# A nanobody against an antitoxin SocA-like Panacea domain protein

Target, an antitoxin SocA-like Panacea domain-containing protein from Methanosarcinaceae: MGADKKEFILELLAGIGEIRGRTKLQKIIFLGQKELGLREIFDFDEYYYGPYAQDLTSSLDELVSEGKIIEDKIAMGDYIQYSYKLAPGYDSVSSKYIPETTMSKLCRLAKMPRSRIIDYVYRKYLPHRI

Starting nanobody: QVQLQQSGGGLVQAGGSLRLSCAASGRTSSVYVMGWFRQAPGKEREFVGGIQLLFDETTYADSVRGRFTISRDDAKATVYLQMNSLKPEDTAVYYCATDLTLNTTVTRGSADIWGQGTQVTVSS

The predicted pose of the binder on its target:
């Protein structure tokens, strides 16, 4: 159900604000589903570089093309980092997918360096990784 | 490459309070859990409480629930154990500990890195 996936992303961004990096967003939602009691809306596959949901990437790209979220490019010296946030004047009014206590924890994760989130996911969910 | 330095402790009368500190140094960004344990003379080491630092989730042993509180100061890479309403049976050496592998829960008394221990003595 594409609508549920898009509505979830909008609800999440309304709560956390701006998120920097597609990989960070992937891992935060993964942790939400695995450890924070979120409904399993996205299908995470095991990849060499950790859990990944293609349907999350596709939903994100659709929301950008629909003008509902903004994808910005942030120059980081030798590389470009992408960021995502709700489009100006666009707010989710739904509290359908993310309980308040879970949203508080997701906000905490969104403020952490992406490397810390990714390191945790890899250490806990990829025990065979060197 | 992570060291844990404990401070606090001492002698206090029953009903009193103490705060223990556990400061991490080295690769502190690799610390995701912190547990508190205690060991009285002649007894096995027991779990007191722990915190999952990513989710800010705390757990406590039944014997201390409602009396002990774990908190943190991320800027100082420090975790605290606030001990209130202390009883003589709380007398023990208290240890903080962490597990860098994340494959072993700190709540089971198995951890990779331990603080040096802090004596807490509660007199009647």
């Amino acid at each position: 159900m594409g609508a549920d996936k898009k509505e979830f992303i909008l609800e999440l961004l309304a709560g956390i604000g701006e998120i920097r990096g597609r990989t960070k967003l992937q891992k935060i939602i993964f942790l939400g589903q695995k450890e924070l009691g979120l409904r399993e809306i996205f299908d995470f596959d095991e990849y060499y570089y950790g859990p990944y949901a293609q349907d999350l990437t596709s939903s994100l790209d659709e929301l950008v093309s629909e003008g509902k979220i903004i994808e910005d490019k942030i120059a980081m010296g030798d590389y470009i980092q992408y960021s995502y946030k709700l489009a100006p004047g666009y707010d989710s009014v739904s509290s359908k997918y993310i309980p308040e206590t879970t949203m508080s924890k997701l906000c905490r994760l969104a403020k952490m360096p992406r490397s810390r989130i990714i390191d945790y996911v890899y250490r806990k969910y990829l025990p065979h990784r060197i | 490459q992570v060291q844990l330095q404990q401070s606090g402790g001492g002698l206090v009368q029953a009903g009193g309070s103490l705060r223990l500190s556990c400061a991490a140094s080295g690769r502190t960004s690799s610390v995701y859990v912190m547990g508190w344990f205690r060991q009285a003379p002649g007894k096995e080491r027991e779990f007191v409480g722990g915190i999952q630092l990513l989710f800010d989730e705390t757990t406590y042993a039944d014997s201390v629930r409602g009396r002990f509180t774990i908190s943190r100061d991320d800027a100082k890479a420090t975790v605290y154990l606030q001990m209130n309403s202390l009883k003589p049976e709380d007398t023990a050496v208290y240890y903080c500990a962490t597990d860098l592998t994340l494959n072993t829960t700190v709540t089971r008394g198995s951890a990779d890195i331990w603080g040096q221990g802090t004596q807490v003595t509660v007199s009647s």

The site is mostly helical. The target's Leu31, Leu36, Leu109, Met112 and Tyr120 offer a hydrophobic surface, accompanied by the charged Glu35, Lys105, Arg108, Arg116 and Asp119. The nanobody lays Leu54 and Phe55 of CDR2 against the hydrophobic residues, while Tyr32 of CDR1 and Leu102 of CDR3 meet target Tyr120. Numbering runs sequentially along each chain and follows no antibody scheme.

All structures and outcomes here are computed predictions, not measurements. Each round starts from the best design so far, and its swaps are kept only if the result ranks better.

## Round 1: V31I and L54I

With V31I in CDR1 and L54I in CDR2, the design ranks far worse. Before the swaps, Val31 hydrogen-bonds through its backbone to target Arg116, and Leu54 rests against target Leu109, Met112, Arg116 and Tyr120. The variant cannot be placed reliably. Isoleucine branches nearer the backbone than leucine and may fit position 54 poorly, but either swap could be responsible.

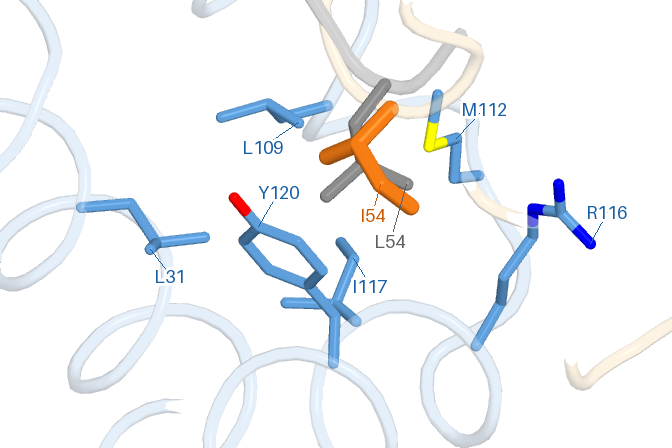
L54I, with the old side chain gray, the new one orange, and target residues including Leu109, Met112 and Tyr120 blue. Throughout, dashed lines are the polar contacts of just the one model drawn; the discussion ignores those that don't recur across predictions.

## Round 2: S30N and F55Y

S30N in CDR1 and F55Y in CDR2 raise predicted affinity, and both are kept. Asn30 packs against target Arg123, which serine only grazes. Tyr55 trades phenylalanine's contacts with target Leu31 and Tyr120 for packing on Lys105 and a hydrogen bond to Glu35. A ring tipped with a hydroxyl plausibly suits this border between nonpolar and charged surface. The binder's Leu102 also reaches target Lys124.

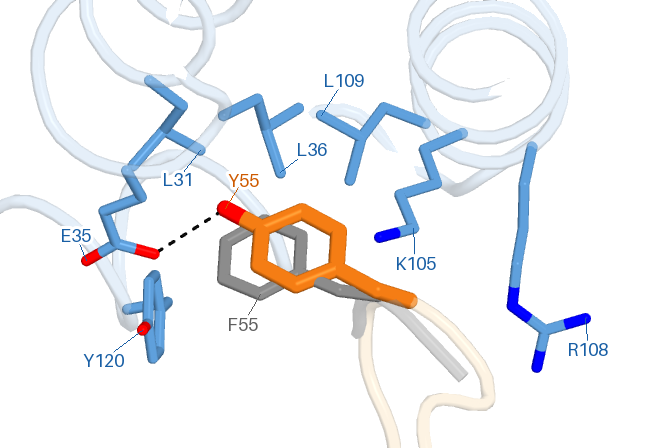
F55Y beside target Glu35, Leu36, Lys105 and Leu109.

## Round 3: N30W and Y55N

The pair N30W and Y55N is far inferior by the score, and no dependable complex emerges. Asparagine probably cannot replace the Tyr55 ring against target Leu36 and Leu109, while tryptophan may crowd target Arg123.

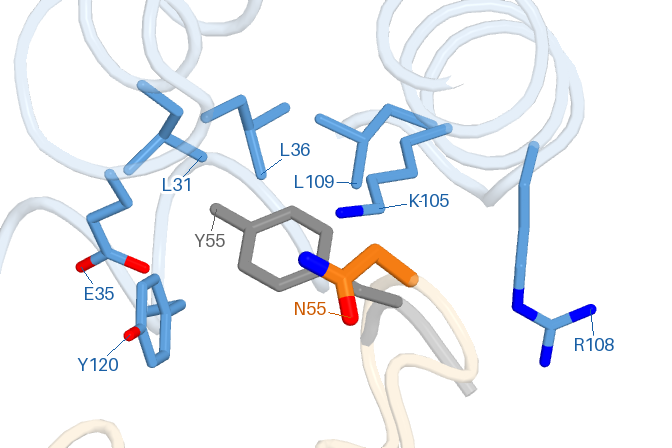
Y55N near target Glu35, Leu36 and Leu109.

## Round 4: Q52S, L100W and T104S

Q52S in CDR2, with L100W and T104S in CDR3, ranks better and becomes the best design so far. Ser52 gives up glutamine's hydrogen bond to target Tyr120, Trp100 retains a backbone bond to target Arg123, and position 104 makes no lasting contact either way. Elsewhere, Asn30 gains a hydrogen bond to target Asp119, and Leu102 settles against target Arg123. The benefit may be indirect and cannot be assigned to one swap.

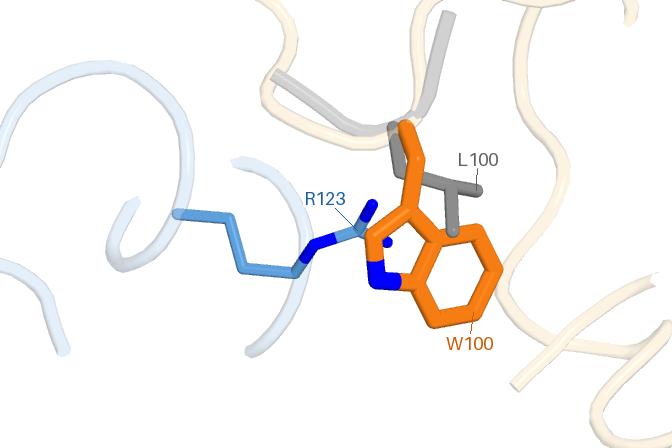
L100W with target Arg123.

## Round 5: N30L and Y32G

Predicted affinity is much lower after N30L and Y32G, both in CDR1. Asn30 and Tyr32 each hydrogen-bond to target Asp119, and the tyrosine ring lies against target Arg116 and Tyr120. Neither replacement has a polar side chain or a ring, which may explain why the model finds no convincing arrangement.

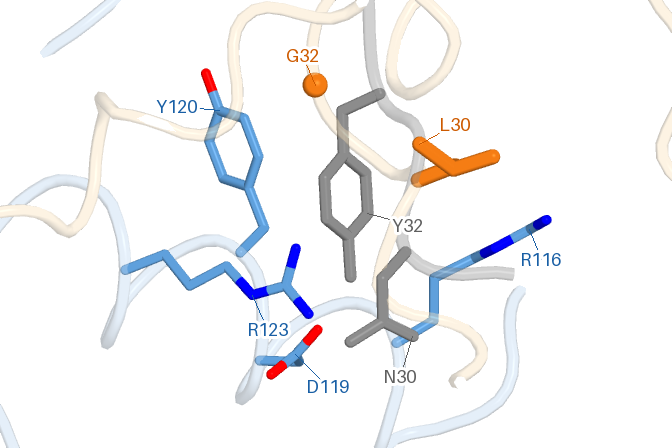
Y32G and N30L with target Arg116, Asp119, Tyr120 and Arg123.

## Round 6: N30P

N30P alone is superior by the score and carries forward. Pro30 loses the hydrogen bond to target Asp119, keeps the backbone bond to Arg123 and packs against Arg116. The binder's Ser29, Val31 and Trp100 lose backbone bonds to the target, but Tyr32 gains packing against target Asp119 and Arg123. Proline restricts the backbone and may hold CDR1 in a shape that seats Tyr32 more fully.

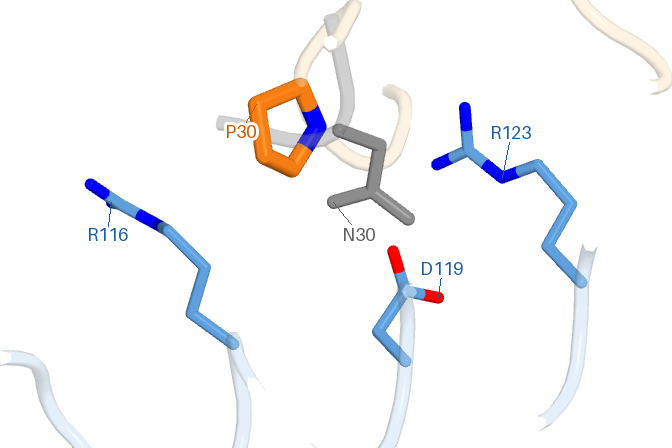
N30P beside target Arg116, Asp119 and Arg123.

## Round 7: Y32F and Y55F

Y32F and Y55F together rank far worse, leaving the binding mode uncertain. Both rings remain, but their hydroxyls go. Tyr32 hydrogen-bonds to target Asp119 and the Arg116 backbone, and Tyr55 to target Glu35, so at least some of these bonds appear to matter.

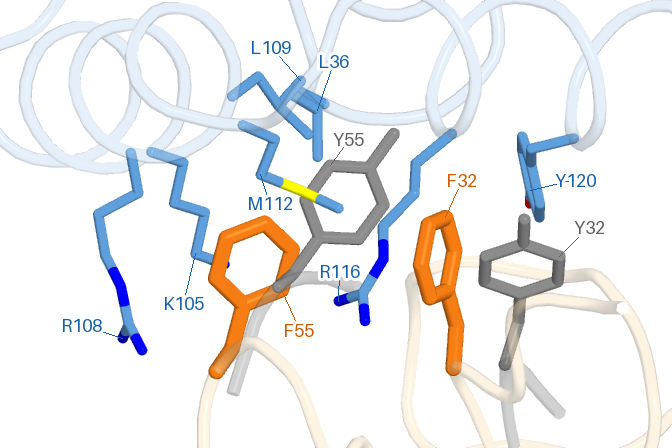
Y55F and Y32F among target Leu36, Leu109, Arg116 and Tyr120.

## Round 8: Y32V, Y55M and L102W

Combining Y32V, Y55M and L102W lowers predicted affinity sharply. The tyrosines lose their rings and hydroxyls, and a bulky indole replaces the leucine lying against target Tyr120, Arg123 and Lys124. With every CDR altered and no trustworthy structure, the cause stays unresolved.

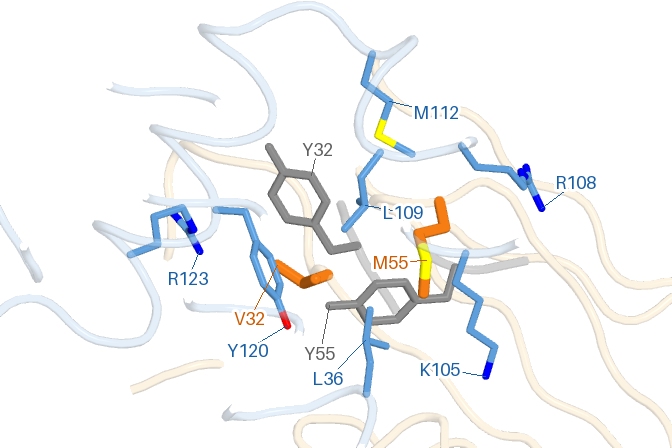
Y55M and Y32V with target Leu36, Leu109, Tyr120 and Arg123.

## Round 9: L54W, D56E and N103K

L54W and D56E in CDR2, with N103K in CDR3, prove far inferior by the score. Yet Trp54 extends leucine's packing to target Arg116 and Ile117, Glu56 adds a salt bridge to target Arg108, and Lys103, unlike asparagine, bonds to the backbone of target Lys124. Meanwhile Tyr32 loses its hydrogen bond to the backbone of target Arg116. Perhaps the larger residue at 54 disturbs Tyr32, at a cost the new contacts do not repay.

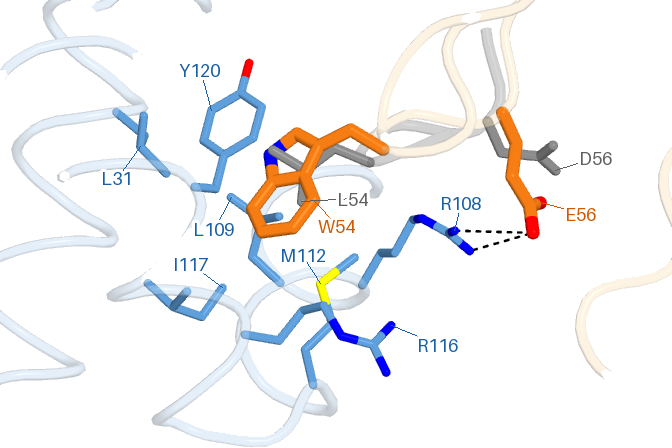
L54W and D56E with target Arg108, Met112, Arg116 and Ile117.

## Round 10: P30S and Y55F

The design ranks far worse with P30S and Y55F and cannot be positioned with confidence. It gives up proline's rigidity and the hydroxyl that bonds to target Glu35. Both swaps restore starting residues, however, and the starting design does form a modelled interface. The contacts do not explain this difference, and the round 4 swaps may have changed what these loops tolerate.

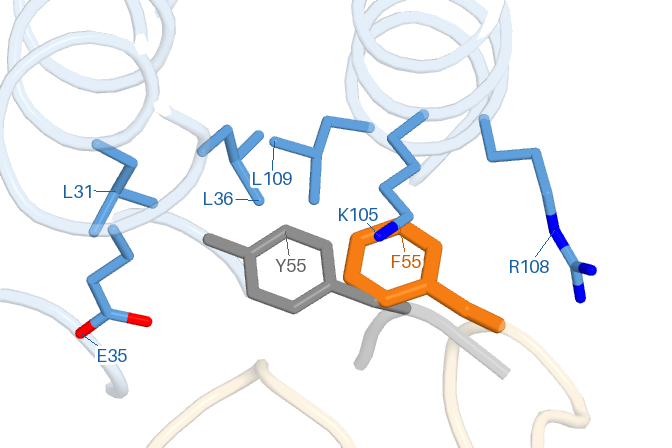
Y55F near target Glu35, Leu36 and Lys105.

## Round 11: Y32H, Y55W and D56Y

Y32H, Y55W and D56Y give much lower predicted affinity and no credible complex. Histidine may fall short of target Asp119, tryptophan may miss the bond to target Glu35, and Tyr56 removes a negative charge beside target Arg108. Keeping aromatic rings at 32 and 55 is not enough in this combination.

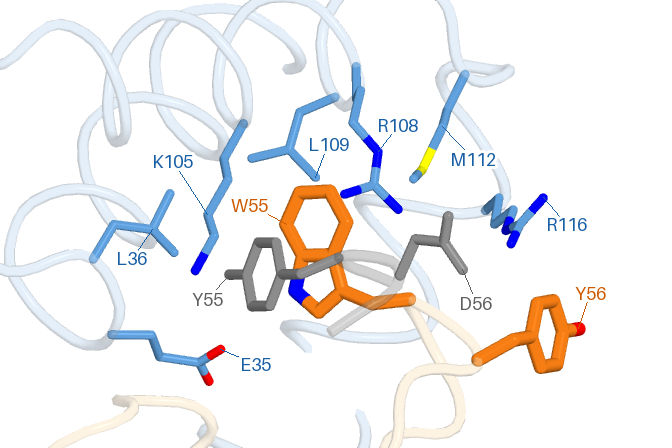
Y55W and D56Y with target Glu35, Lys105 and Arg108.

## Round 12: S29T, Y32N and Y55F

By the score, S29T, Y32N and Y55F make a far inferior design. Ser29 only brushes target Asp119 and Arg123, so losing the Tyr32 ring or the Tyr55 hydroxyl seems the likelier cause. The variant's placement is too uncertain to check this.

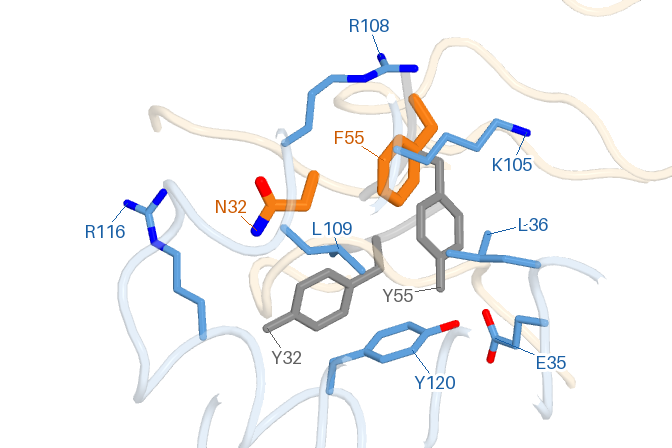
Y55F and Y32N with target Glu35, Leu109, Arg116 and Tyr120.

## Round 13: T101H and V106I

T101H and V106I, both in CDR3, rank better and are retained. Like threonine, His101 skims target Arg123 and Lys124, and it also lightly touches target His128. Position 106 forms no persistent contact before or after. These faint contacts do not account for the gain.

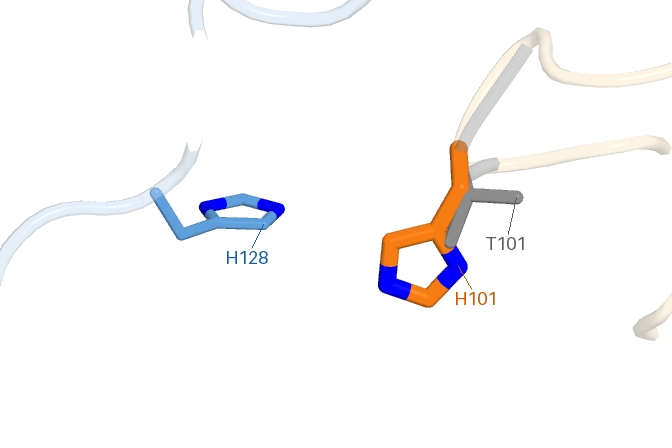
T101H with target His128.

## Round 14: D99A and T105E

Predicted affinity drops steeply with the CDR3 swaps D99A and T105E. Neither position engages the target steadily in either design, yet the nanobody shifts. Pro30 loses its backbone bond to target Arg123, and Tyr32 loses its bond to the target's Arg116 backbone and its packing against Asp119. One or both original residues may help organize the loops.

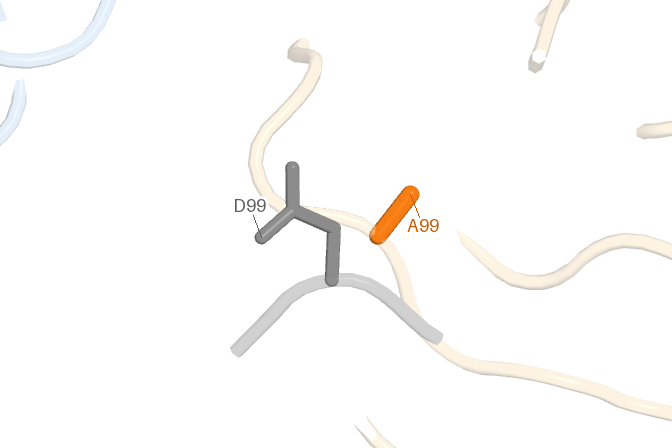
D99A, with the old binder laid onto the new pose and no target residue close enough to draw.

## Round 15: A111V

A111V, a single swap in CDR3, ranks far worse. Neither alanine nor valine holds a contact with the target, so the interface offers no explanation. The branched side chain might disturb the loop's own packing.

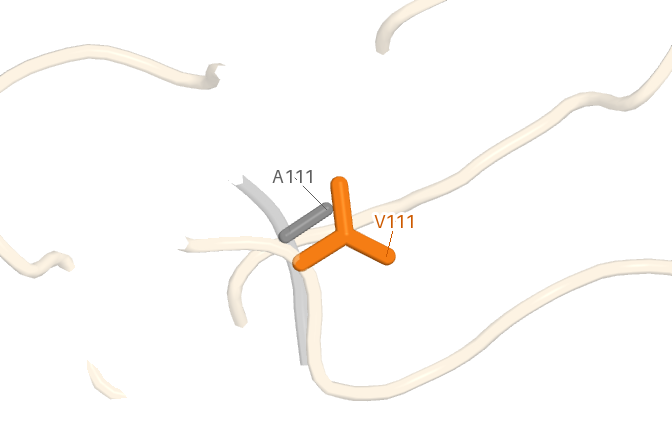
A111V, with no target residue near enough to show.

## Round 16: P30Y and G109D

P30Y in CDR1 with G109D in CDR3 is far inferior by the score. Tyr30 lacks proline's backbone bond to target Arg123 and merely grazes Arg116. Binder position 109 has no stable target contact either way. Replacing proline or glycine can alter loop shape, so either swap may contribute.

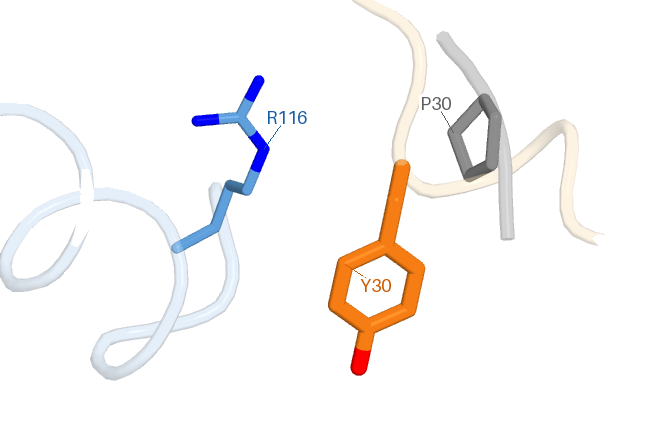
P30Y beside target Arg116, with the old binder laid onto the new pose.

## The resulting design

The overall best design comes from round 13: QVQLQQSGGGLVQAGGSLRLSCAASGRTSPVYVMGWFRQAPGKEREFVGGISLLYDETTYADSVRGRFTISRDDAKATVYLQMNSLKPEDTAVYYCATDWHLNSTITRGSADIWGQGTQVTVSS

It carries S30P, Q52S, F55Y, L100W, T101H, T104S and V106I. It ranks far better than the start, and its interface is predicted with confidence.

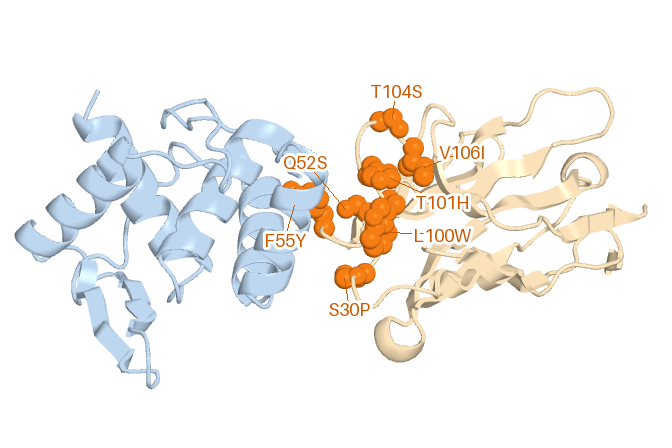
The whole final complex, with the target pale blue, the binder pale orange and side chains that differ from the start as orange spheres.

## What this target wants from a binder

The predictions favor tyrosine at binder positions 32 and 55, where packing combines with hydrogen bonds to target Asp119 and Glu35, respectively. Every variant replacing either tyrosine ranks far worse, although each carries more than one swap. Proline is preferred to asparagine at 30, the only gain traced to a single swap.

The favored design uses medium-sized hydrophobic residues at 54 and 102: Leu54 covers target Leu109, Met112 and Tyr120, and Leu102 meets target Tyr120, Arg123 and Lys124. Around them, Trp100 lies against target Arg123, Asp56 against target Arg108, and Glu57 forms a salt bridge with target Lys105. The backbones of Leu53 and Leu54 also bond to target Arg108.

The predictions disfavor combinations that put isoleucine or tryptophan at 54, or large side chains at 30. They also argue against A111V and the pair D99A and T105E, even though these positions have no steady contact with the target. New contacts appear worth pursuing only while Tyr32 and Tyr55 keep their packing and hydrogen bonds.